# Nanobody replacements against an AB hydrolase-1 domain protein

## Sequences

The target is an AB hydrolase-1 domain-containing protein from Bacteroidota; the binder is a nanobody (VHH). Residues are numbered sequentially along each chain as shown, not by an antibody scheme.

Target: MKNLLITIAMSVLAYTSFASTTKSNKKMETIILVHGAWADVSSWDAVVPLLKAQGHEVIAINLTGHGKDQTPFAKITFQTYVDQVKAAIGSRNNVILVGHSFAGLIISQVAEEIPSQIKKLVYLAAALPIDGDSLLGLAGQDSNSHISGSLTVDKEHGAAIIAKEGVADILAADAPQQVQEYLAANIKPEPLAPLAEKVHLTEKNFGSVKKVYIYTINDHTISYIAQQRMVKAGKVEKVYTLQSSHTPFISMPDKLSDIIIAESK

Starting nanobody: EVQLVESGGGLVQTGDSLRLSCAASGSSGLILIMAWFRQAPGKQRELVARVGLGGSTKYADFAKVRFTISRDTAKQTVYLQMSSLRPEDTAVYYCAVAFFGEEYWGQGTQVTVSS

The two are predicted to dock like this:
Amino acid sequence: MKNLLITIAMSVLAYTSFASTTKSNKKMETIILVHGAWADVSSWDAVVPLLKAQGHEVIAINLTGHGKDQTPFAKITFQTYVDQVKAAIGSRNNVILVGHSFAGLIISQVAEEIPSQIKKLVYLAAALPIDGDSLLGLAGQDSNSHISGSLTVDKEHGAAIIAKEGVADILAADAPQQVQEYLAANIKPEPLAPLAEKVHLTEKNFGSVKKVYIYTINDHTISYIAQQRMVKAGKVEKVYTLQSSHTPFISMPDKLSDIIIAESK
Amino acid sequence: EVQLVESGGGLVQTGDSLRLSCAASGSSGLILIMAWFRQAPGKQRELVARVGLGGSTKYADFAKVRFTISRDTAKQTVYLQMSSLRPEDTAVYYCAVAFFGEEYWGQGTQVTVSS
Repeated sequence: MKNLLITIAMSVLAYTSFASTTKSNKKMETIILVHGAWADVSSWDAVVPLLKAQGHEVIAINLTGHGKDQTPFAKITFQTYVDQVKAAIGSRNNVILVGHSFAGLIISQVAEEIPSQIKKLVYLAAALPIDGDSLLGLAGQDSNSHISGSLTVDKEHGAAIIAKEGVADILAADAPQQVQEYLAANIKPEPLAPLAEKVHLTEKNFGSVKKVYIYTINDHTISYIAQQRMVKAGKVEKVYTLQSSHTPFISMPDKLSDIIIAESK
Repeated sequence: EVQLVESGGGLVQTGDSLRLSCAASGSSGLILIMAWFRQAPGKQRELVARVGLGGSTKYADFAKVRFTISRDTAKQTVYLQMSSLRPEDTAVYYCAVAFFGEEYWGQGTQVTVSS
């Protein structure tokens, strides 16, 4: 039975083999992690190993036009992101979708389109929409956000830009200084068009999917008050609270991962 | 592409100490977490410890009293200080990181503890 006990544990991310070879009745879950605006797949670098160590399959998405992907903004729509997440899910069922910030809209639309494949939506400091919401619409209602003081909308180039000087305060106020400096030096424009697009949600599909919200109390991007408003409007009953800025996957990845693990059971 | 180079392994006696080092190169960004794993003959690879940029640490139960993980972020180097070594600590020790959704591993360094 050597090959059936395969320890593909040649990597941190391959711990799923331990769970499957120990006669455990614990079910492996698929967890999809979707980063927000102005970010990339590296947002999850500290979280992915922690989730995989529990025996889960973990897929961290790098959205088109982000990170090392150089797709021109003109080719990117909100549906581009939705289709990308759906493609990563493939034929899987009982999937746990985790969306950070803007990705709350993405995972909501995915759940509308393939509700039977989604076990649970996990909203991390995220836009939690009702039908007809867009990110820009929700952001316009958040008078406590610090983002407007540093945000430029460049319609000519289809980009939304955060001034480097605002990055540490807005996105990463509780991150280590080295991370704050790195983010400020390396922040890239965000594709504008997907931020303006409205979701189309129904009670039958999106409304039927189980939802959990993780609050970030000291969040300067999406204020705690705005998060509470969206949770009330969306009637989400199960909530968690982190004493963090907008980016707990940097400042407290262990606490964040514990919540995701608890909700994957 | 990220490359990891371990050093500091060797043959020691029960009760001795060793300090493992692992230097990361070739990253075009920050490595948020660096980790040590070990694999004893005939056993599966297991986490020893990990350390984040902010200094947060997590240890496996067998390691939390006798081993200390630390990092030098400027050098992109992670260390494992191992004290009071026992024969059951004999293993290949691997350095690991995750970077932009990919995982990277060193070649491993052998630690052998004789009775």

Every verdict on binding here comes from a computed estimate of the interface, and the structures are models too; nothing is measured.

## The site

The modelled site on the target combines greasy patches (Phe18, Ala46, Pro49, Leu50, Val179, Tyr182, Pro253) with charged residues: Asp40, Asp45 and Asp254 are acidic, Lys68 basic.

In the starting nanobody, CDR1 places Leu30 on target Val179 and Tyr182, and Ile33 on target Ala46. In CDR2, Arg50 forms a salt bridge with target Asp254. In CDR3, Phe100 covers target Asp40, Val41, Ser42 and Lys68, while the backbones of Phe100 and Gly101 hydrogen-bond to target Asp45. This nanobody is the first current lead.

## p.Gly54Leu + p.Phe100Asp

This mutant, with one replacement in CDR2 and one in CDR3, is disfavored by the calculation, so the current lead stays. Gly54 hardly meets the target, whereas Leu54 reaches target Pro176 and Ser251. Phe100 gives up its broad packing; Asp100 pairs with target Lys68 but sits near the like-charged Asp40. That repulsion may contribute, though the two replacements are not separated.

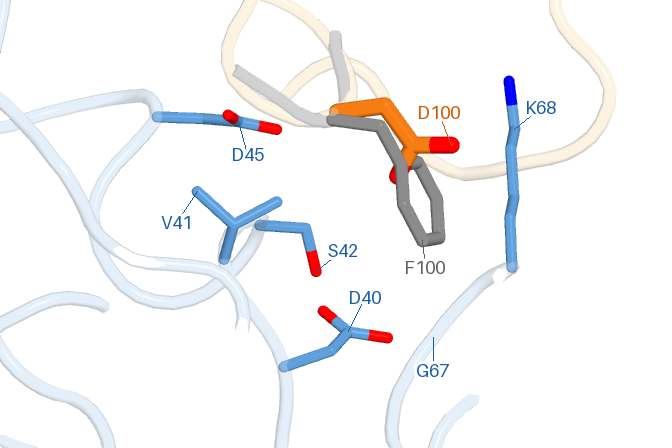
p.Phe100Asp beside target Asp40, Asp45 and Lys68, with the old side chain gray, the new one orange and the target blue. Here and below, any dashes link polar atoms that lie close in one sampled model; the discussion ignores those that don't recur across predictions.

## p.Phe100Asp + p.Glu103Asn

The calculation disfavors this CDR3 double mutant, and the current lead is unchanged. Asp100 again trades the packing of Phe100 for a salt bridge with target Lys68 and an acidic neighbor, target Asp40. At position 103, one marginal contact replaces another: target Lys52 for Glu, target Thr16 for Asn. Lost greasy surface at position 100 is a plausible reason, but the pair leaves it unproven.

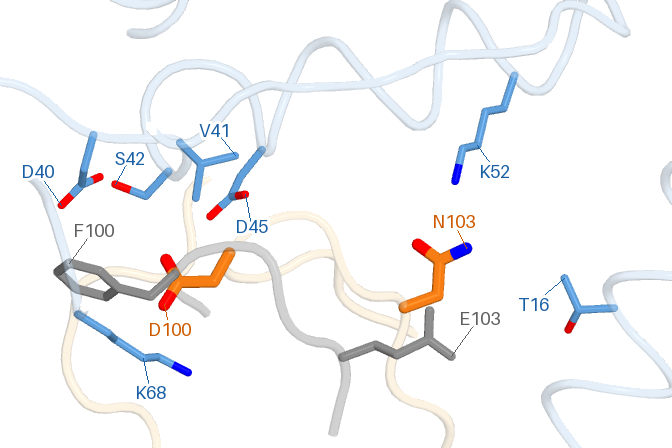
p.Phe100Asp and p.Glu103Asn, with target Asp40, Lys52 and Lys68 among the residues drawn.

## p.Phe100Leu

Made alone in CDR3, this replacement is disfavored by the calculation, and the current lead remains. Leu100 keeps the backbone hydrogen bond to target Asp45 and still packs on target Lys68, but loses the contacts Phe100 makes with target Asp40, Val41 and Ser42. The smaller side chain probably covers too little of the target in this setting.

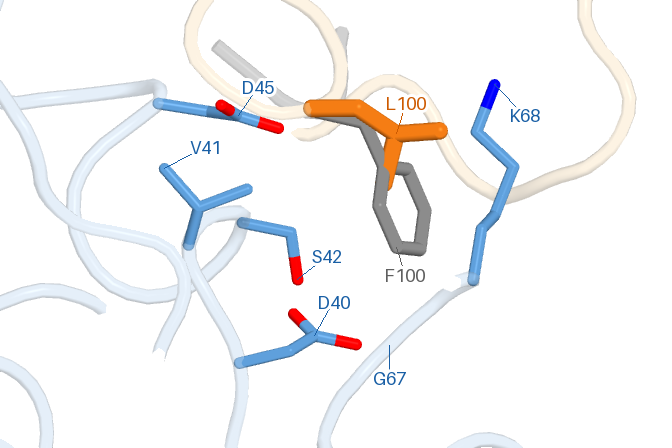
p.Phe100Leu near target Asp40, Val41, Ser42 and Lys68.

## p.Leu30Phe + p.Phe100Trp

Strongly disfavored by the calculation, this mutant leaves the current lead in place. Before the change, Leu30 in CDR1 rests on target Val179 and Tyr182, and Phe100 in CDR3 covers the patch from target Asp40 to Lys68. Both replacements are larger aromatics, but the model does not settle on a trustworthy placement, so no contact can explain the result.

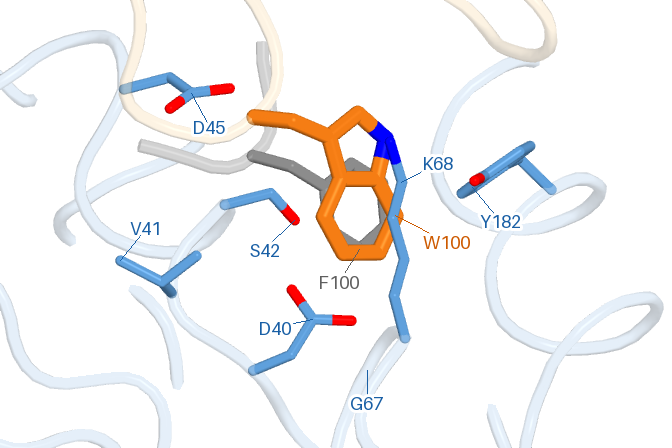
p.Phe100Trp with target Asp40, Val41, Lys68 and Tyr182 among the residues drawn.

## p.Gly101Ala

The calculation neither favors nor disfavors this CDR3 mutant, and the current lead is kept. Ala101 retains the backbone hydrogen bond that Gly101 makes to target Asp45, and its methyl group adds packing on target Val41. So small a gain in surface may simply be too little to matter.

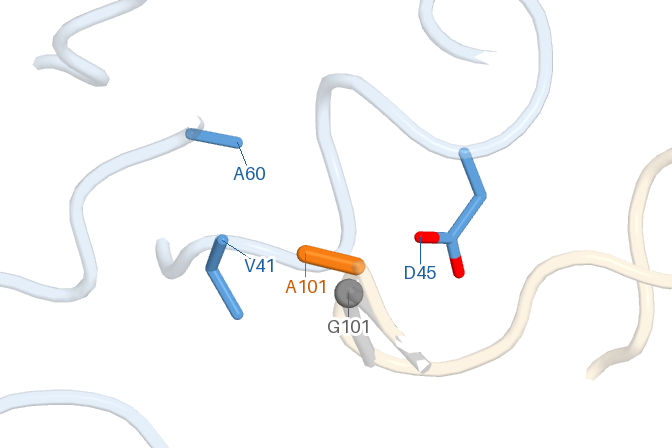
p.Gly101Ala beside target Val41, Asp45 and Ala60.

## p.Gly52Phe + p.Phe100Leu

Favored by the calculation, this mutant becomes the current lead, carrying both replacements forward. Gly52 in CDR2 has no steady contact, while Phe52 packs on target Ala46, Leu50, Pro253 and Asp254. Leu100 in CDR3 packs on target Ser42 and keeps the backbone hydrogen bond to Asp45. The binding pose also shifts, bringing Leu53 onto target Val179. Since Leu100 alone is disfavored, the gain appears to depend on Phe52, whose aromatic ring suits this greasy pocket.

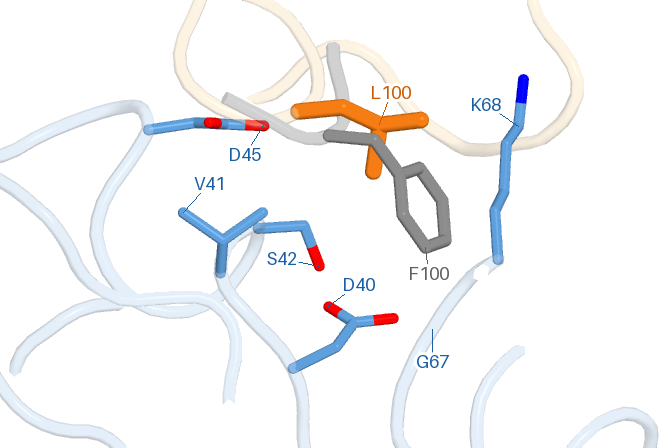
p.Phe100Leu, the CDR3 half of the double mutant, near target Asp40, Ser42, Asp45 and Lys68.

## p.Phe52Thr

This CDR2 replacement is strongly disfavored by the calculation; the current lead holds. Phe52 packs on target Ala46, Leu50, Pro253 and Asp254, whereas Thr52 only grazes Pro253. The backbone hydrogen bond from Ser28 to target Tyr182 disappears as well. A short, partly polar side chain probably cannot fill the space the ring occupies.

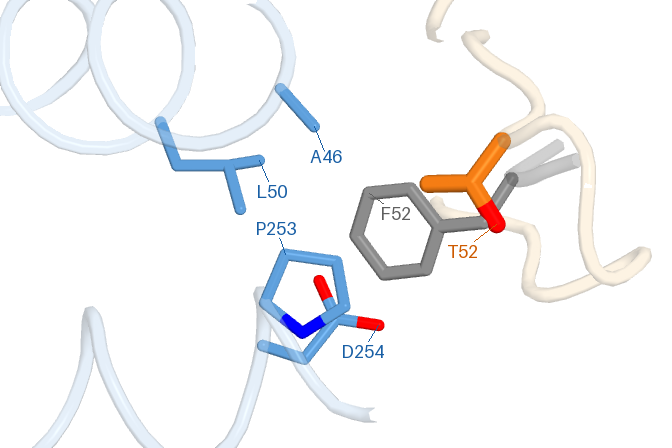
p.Phe52Thr with target Ala46, Leu50, Pro253 and Asp254.

## p.Leu53Tyr

The calculation disfavors this CDR2 mutant, so the current lead stands. Leu53 packs on target Val179; Tyr53 does too, and adds target Pro176 and Gln178, with a hydrogen bond to Gln178. Elsewhere, Glu103 gains a salt bridge with target Lys52, but Ser28 loses its backbone hydrogen bond to target Tyr182. On balance, the contacts do not explain the result.

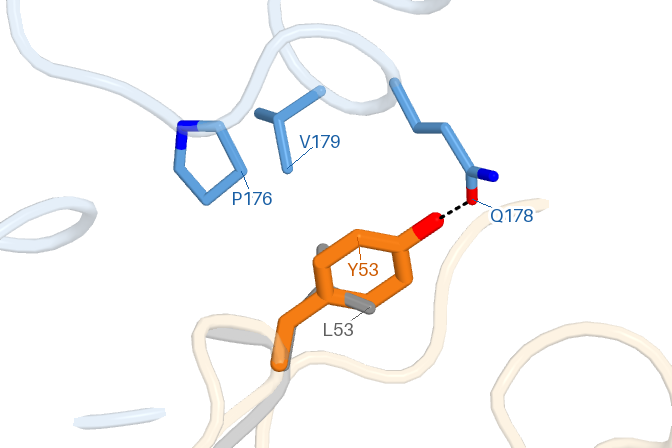
p.Leu53Tyr near target Pro176, Gln178 and Val179.

## p.Gly101Asp + p.Glu103Thr

A strongly disfavored result from the calculation leaves the current lead as it is. In that lead, the Gly101 backbone hydrogen-bonds to target Asp45, and Glu103 hydrogen-bonds to target Ser17 and packs on Ser17 and Phe18. The mutant has no reliable modelled placement. Bringing a new acid near target Asp45 may be unfavorable, but no contacts are available to test that idea.

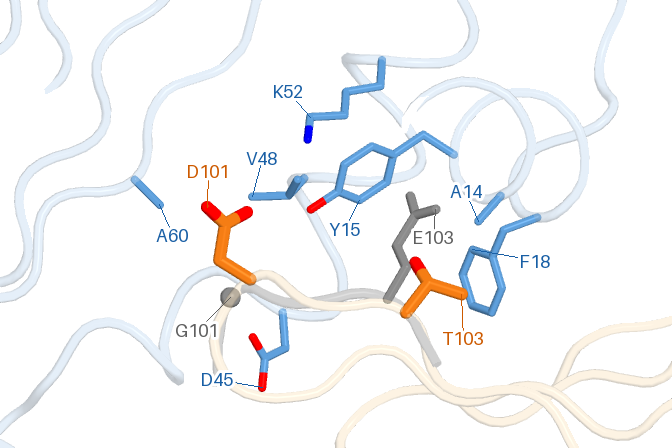
p.Gly101Asp and p.Glu103Thr, with target Phe18, Asp45 and Lys52 among the residues drawn.

## p.Ile33Trp + p.Glu103Tyr

With one replacement in CDR1 and one in CDR3, this mutant is strongly disfavored by the calculation, and the current lead is retained. Trp33 keeps the packing of Ile33 on target Ala46 and adds Pro49. Tyr103 gives up the hydrogen bond to target Ser17 but spreads over Phe18, Val48, Pro49 and Lys52. Meanwhile, Ala35 loses target Phe18 and Arg50 loses target Leu50. The added bulk may displace neighboring contacts, although neither replacement is tested alone.

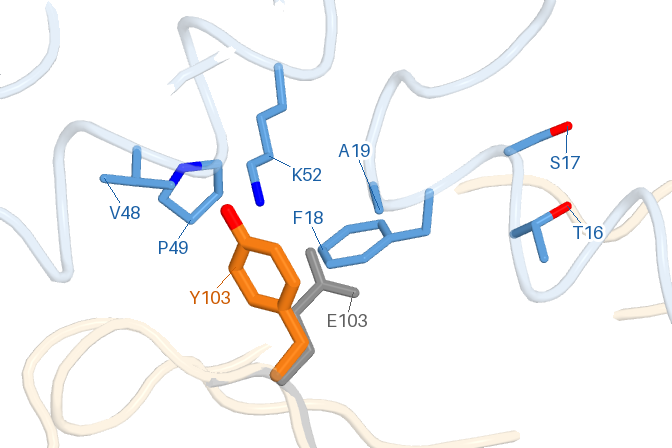
p.Glu103Tyr beside target Ser17, Phe18, Pro49 and Lys52.

## p.Phe52Lys + p.Leu100Asn

The calculation strongly disfavors this mutant, and the current lead continues. Lys52 in CDR2 gains a salt bridge with target Asp254 and holds on to Pro253, but loses the packing of Phe52 on Ala46 and Leu50. Asn100 in CDR3 keeps the backbone hydrogen bond to target Asp45 and moves its packing from Ser42 to Val41. One ion pair probably does not repay the lost greasy contact, though Asn100 may share the blame.

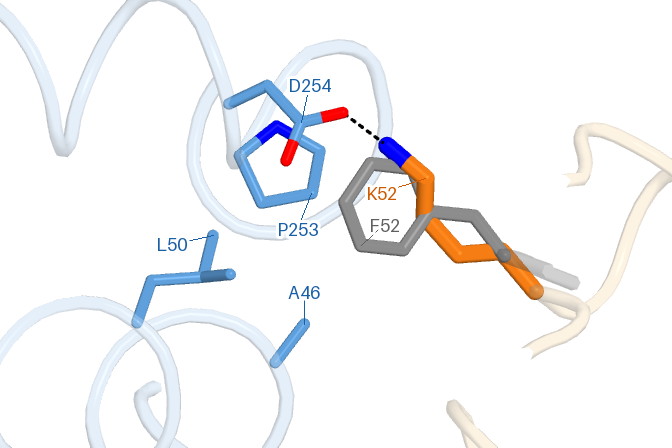
p.Phe52Lys with target Ala46, Leu50, Pro253 and Asp254.

## p.Ala98Tyr

For this CDR3 mutant the calculation sees no real difference, so the current lead is unchanged. Ala98 packs on target Phe18 and Asp45; Tyr98 keeps both and adds Val48 and Pro49. The contacts do not show why this extra coverage brings no predicted benefit.

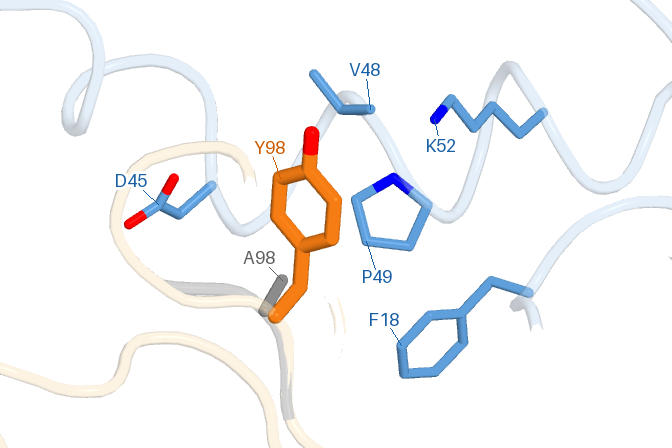
p.Ala98Tyr near target Phe18, Asp45, Val48 and Pro49.

## p.Gly54Ala

Favored by the calculation, this single CDR2 replacement joins p.Gly52Phe and p.Phe100Leu in the current lead. Gly54 hardly meets target Pro176, while Ala54 packs on both Pro176 and Ser251. Arg50 loses its packing on target Leu50. The likely benefit is a small nonpolar group that adds contact without much bulk.

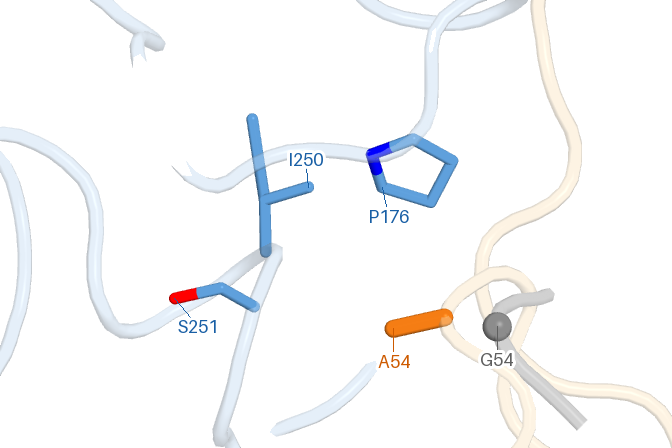
p.Gly54Ala beside target Pro176, Ile250 and Ser251.

## p.Phe52Arg + p.Leu53Ile

This CDR2 double mutant is strongly disfavored by the calculation, and the current lead is not replaced. The Arg52 side chain hydrogen-bonds to the backbone of target Ser251 and packs on Pro253, but leaves Ala46, Leu50 and Asp254. Ile53 still packs on target Val179, as Leu53 does. Losing the aromatic ring from a greasy pocket is the likelier cause, without being isolated.

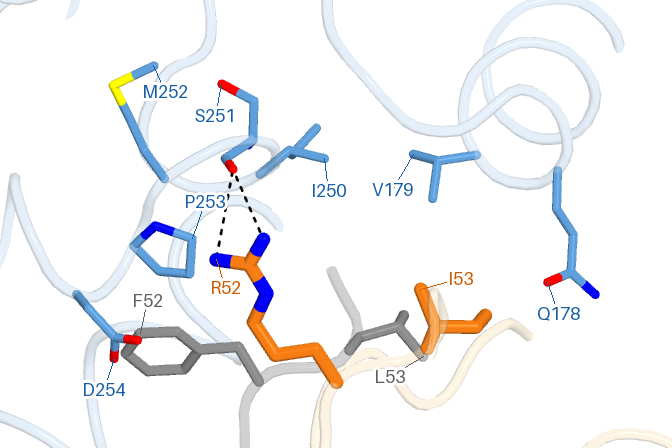
p.Phe52Arg and p.Leu53Ile, with target Val179, Ser251, Pro253 and Asp254 among the residues drawn.

## p.Leu30Trp + p.Leu32Arg

Strong disfavor from the calculation meets this CDR1 mutant, and the current lead persists. Trp30 keeps target Val179 and Tyr182 and adds Gln178. Arg32 turns marginal contacts into hydrogen bonds with target Ser42 and packing on Ser42 and Asp45. Farther away, Gln44 loses its hydrogen bond to target Thr21, and Ser56 loses its own to Asp254. These mixed changes do not account for so large a drop.

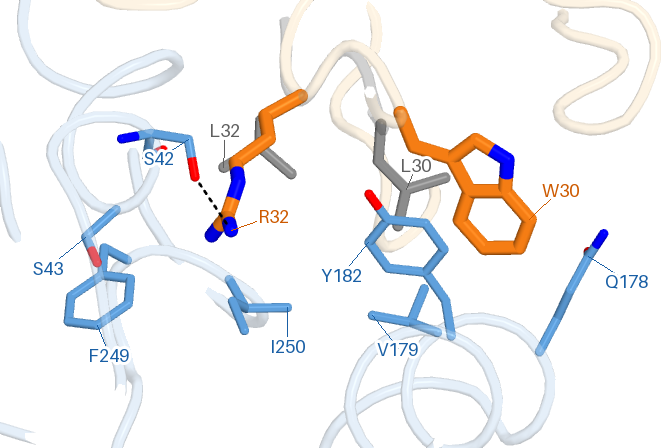
p.Leu30Trp and p.Leu32Arg, with target Ser42, Gln178, Val179 and Tyr182 among the residues drawn.

## p.Ser28Asp + p.Leu53Val

The calculation favors this mutant, which becomes the current lead and adds its CDR1 and CDR2 replacements to those already carried. Ser28 barely meets target Lys68 and Tyr182, whereas Asp28 forms a salt bridge with Lys68. Val53 keeps the packing of Leu53 on target Val179. Framework contacts from Gln44 and Arg45 to target Thr21 and Thr16 are lost. Opposite charges at position 28 may explain the gain, but the pair is not separated.

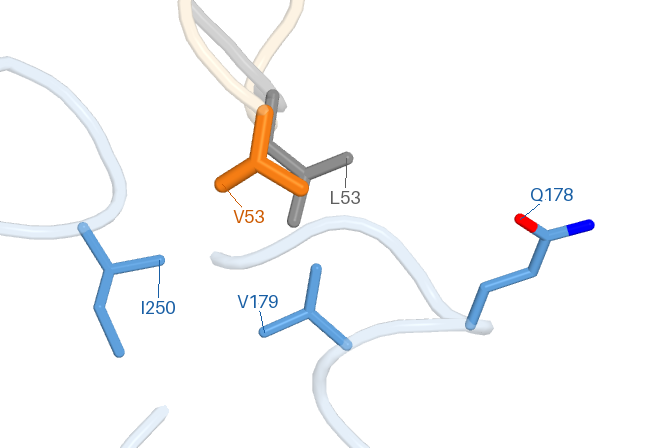
p.Leu53Val near target Gln178, Val179 and Ile250.

## The final lead

Final nanobody: EVQLVESGGGLVQTGDSLRLSCAASGSDGLILIMAWFRQAPGKQRELVARVFVAGSTKYADFAKVRFTISRDTAKQTVYLQMSSLRPEDTAVYYCAVAFLGEEYWGQGTQVTVSS

The best design overall is this last lead, with p.Ser28Asp + p.Gly52Phe + p.Leu53Val + p.Gly54Ala + p.Phe100Leu. The calculation strongly favors it over the starting nanobody, and its modelled interface is confident. Whether it truly binds is unknown.

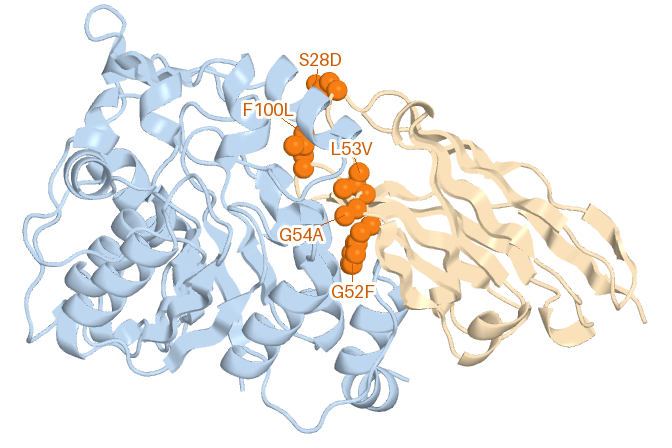
The whole final complex, with the target pale blue, the nanobody pale orange and the side chains that differ from the start shown as orange spheres.

## What this target wants from a binder

The predictions favor a large aromatic at position 52, over target Ala46, Leu50 and Pro253. Thr fails there alone; Lys and Arg fail in pairs, even with polar contacts of their own.

Beside it, position 54 suits a small nonpolar residue: Ala is favored on its own. Position 53 suits a modest aliphatic on target Val179; Val appears in a favored pair, whereas Tyr is disfavored.

At position 100, the choice depends on context. Phe outperforms Leu in the starting design, but Leu works alongside Phe52. Asp is best avoided near target Asp40, with the caution that it is tested only in pairs. Gly101 and Ala98 tolerate Ala and Tyr respectively, without predicted gain.

An acid at position 28 can pair with target Lys68, a promising but unisolated feature. Leu30, Leu32, Ile33 and Glu103 are sensible to keep, since the pairs that alter them are disfavored, though their individual roles remain unresolved. Above all, extra contacts alone do not guarantee a better prediction.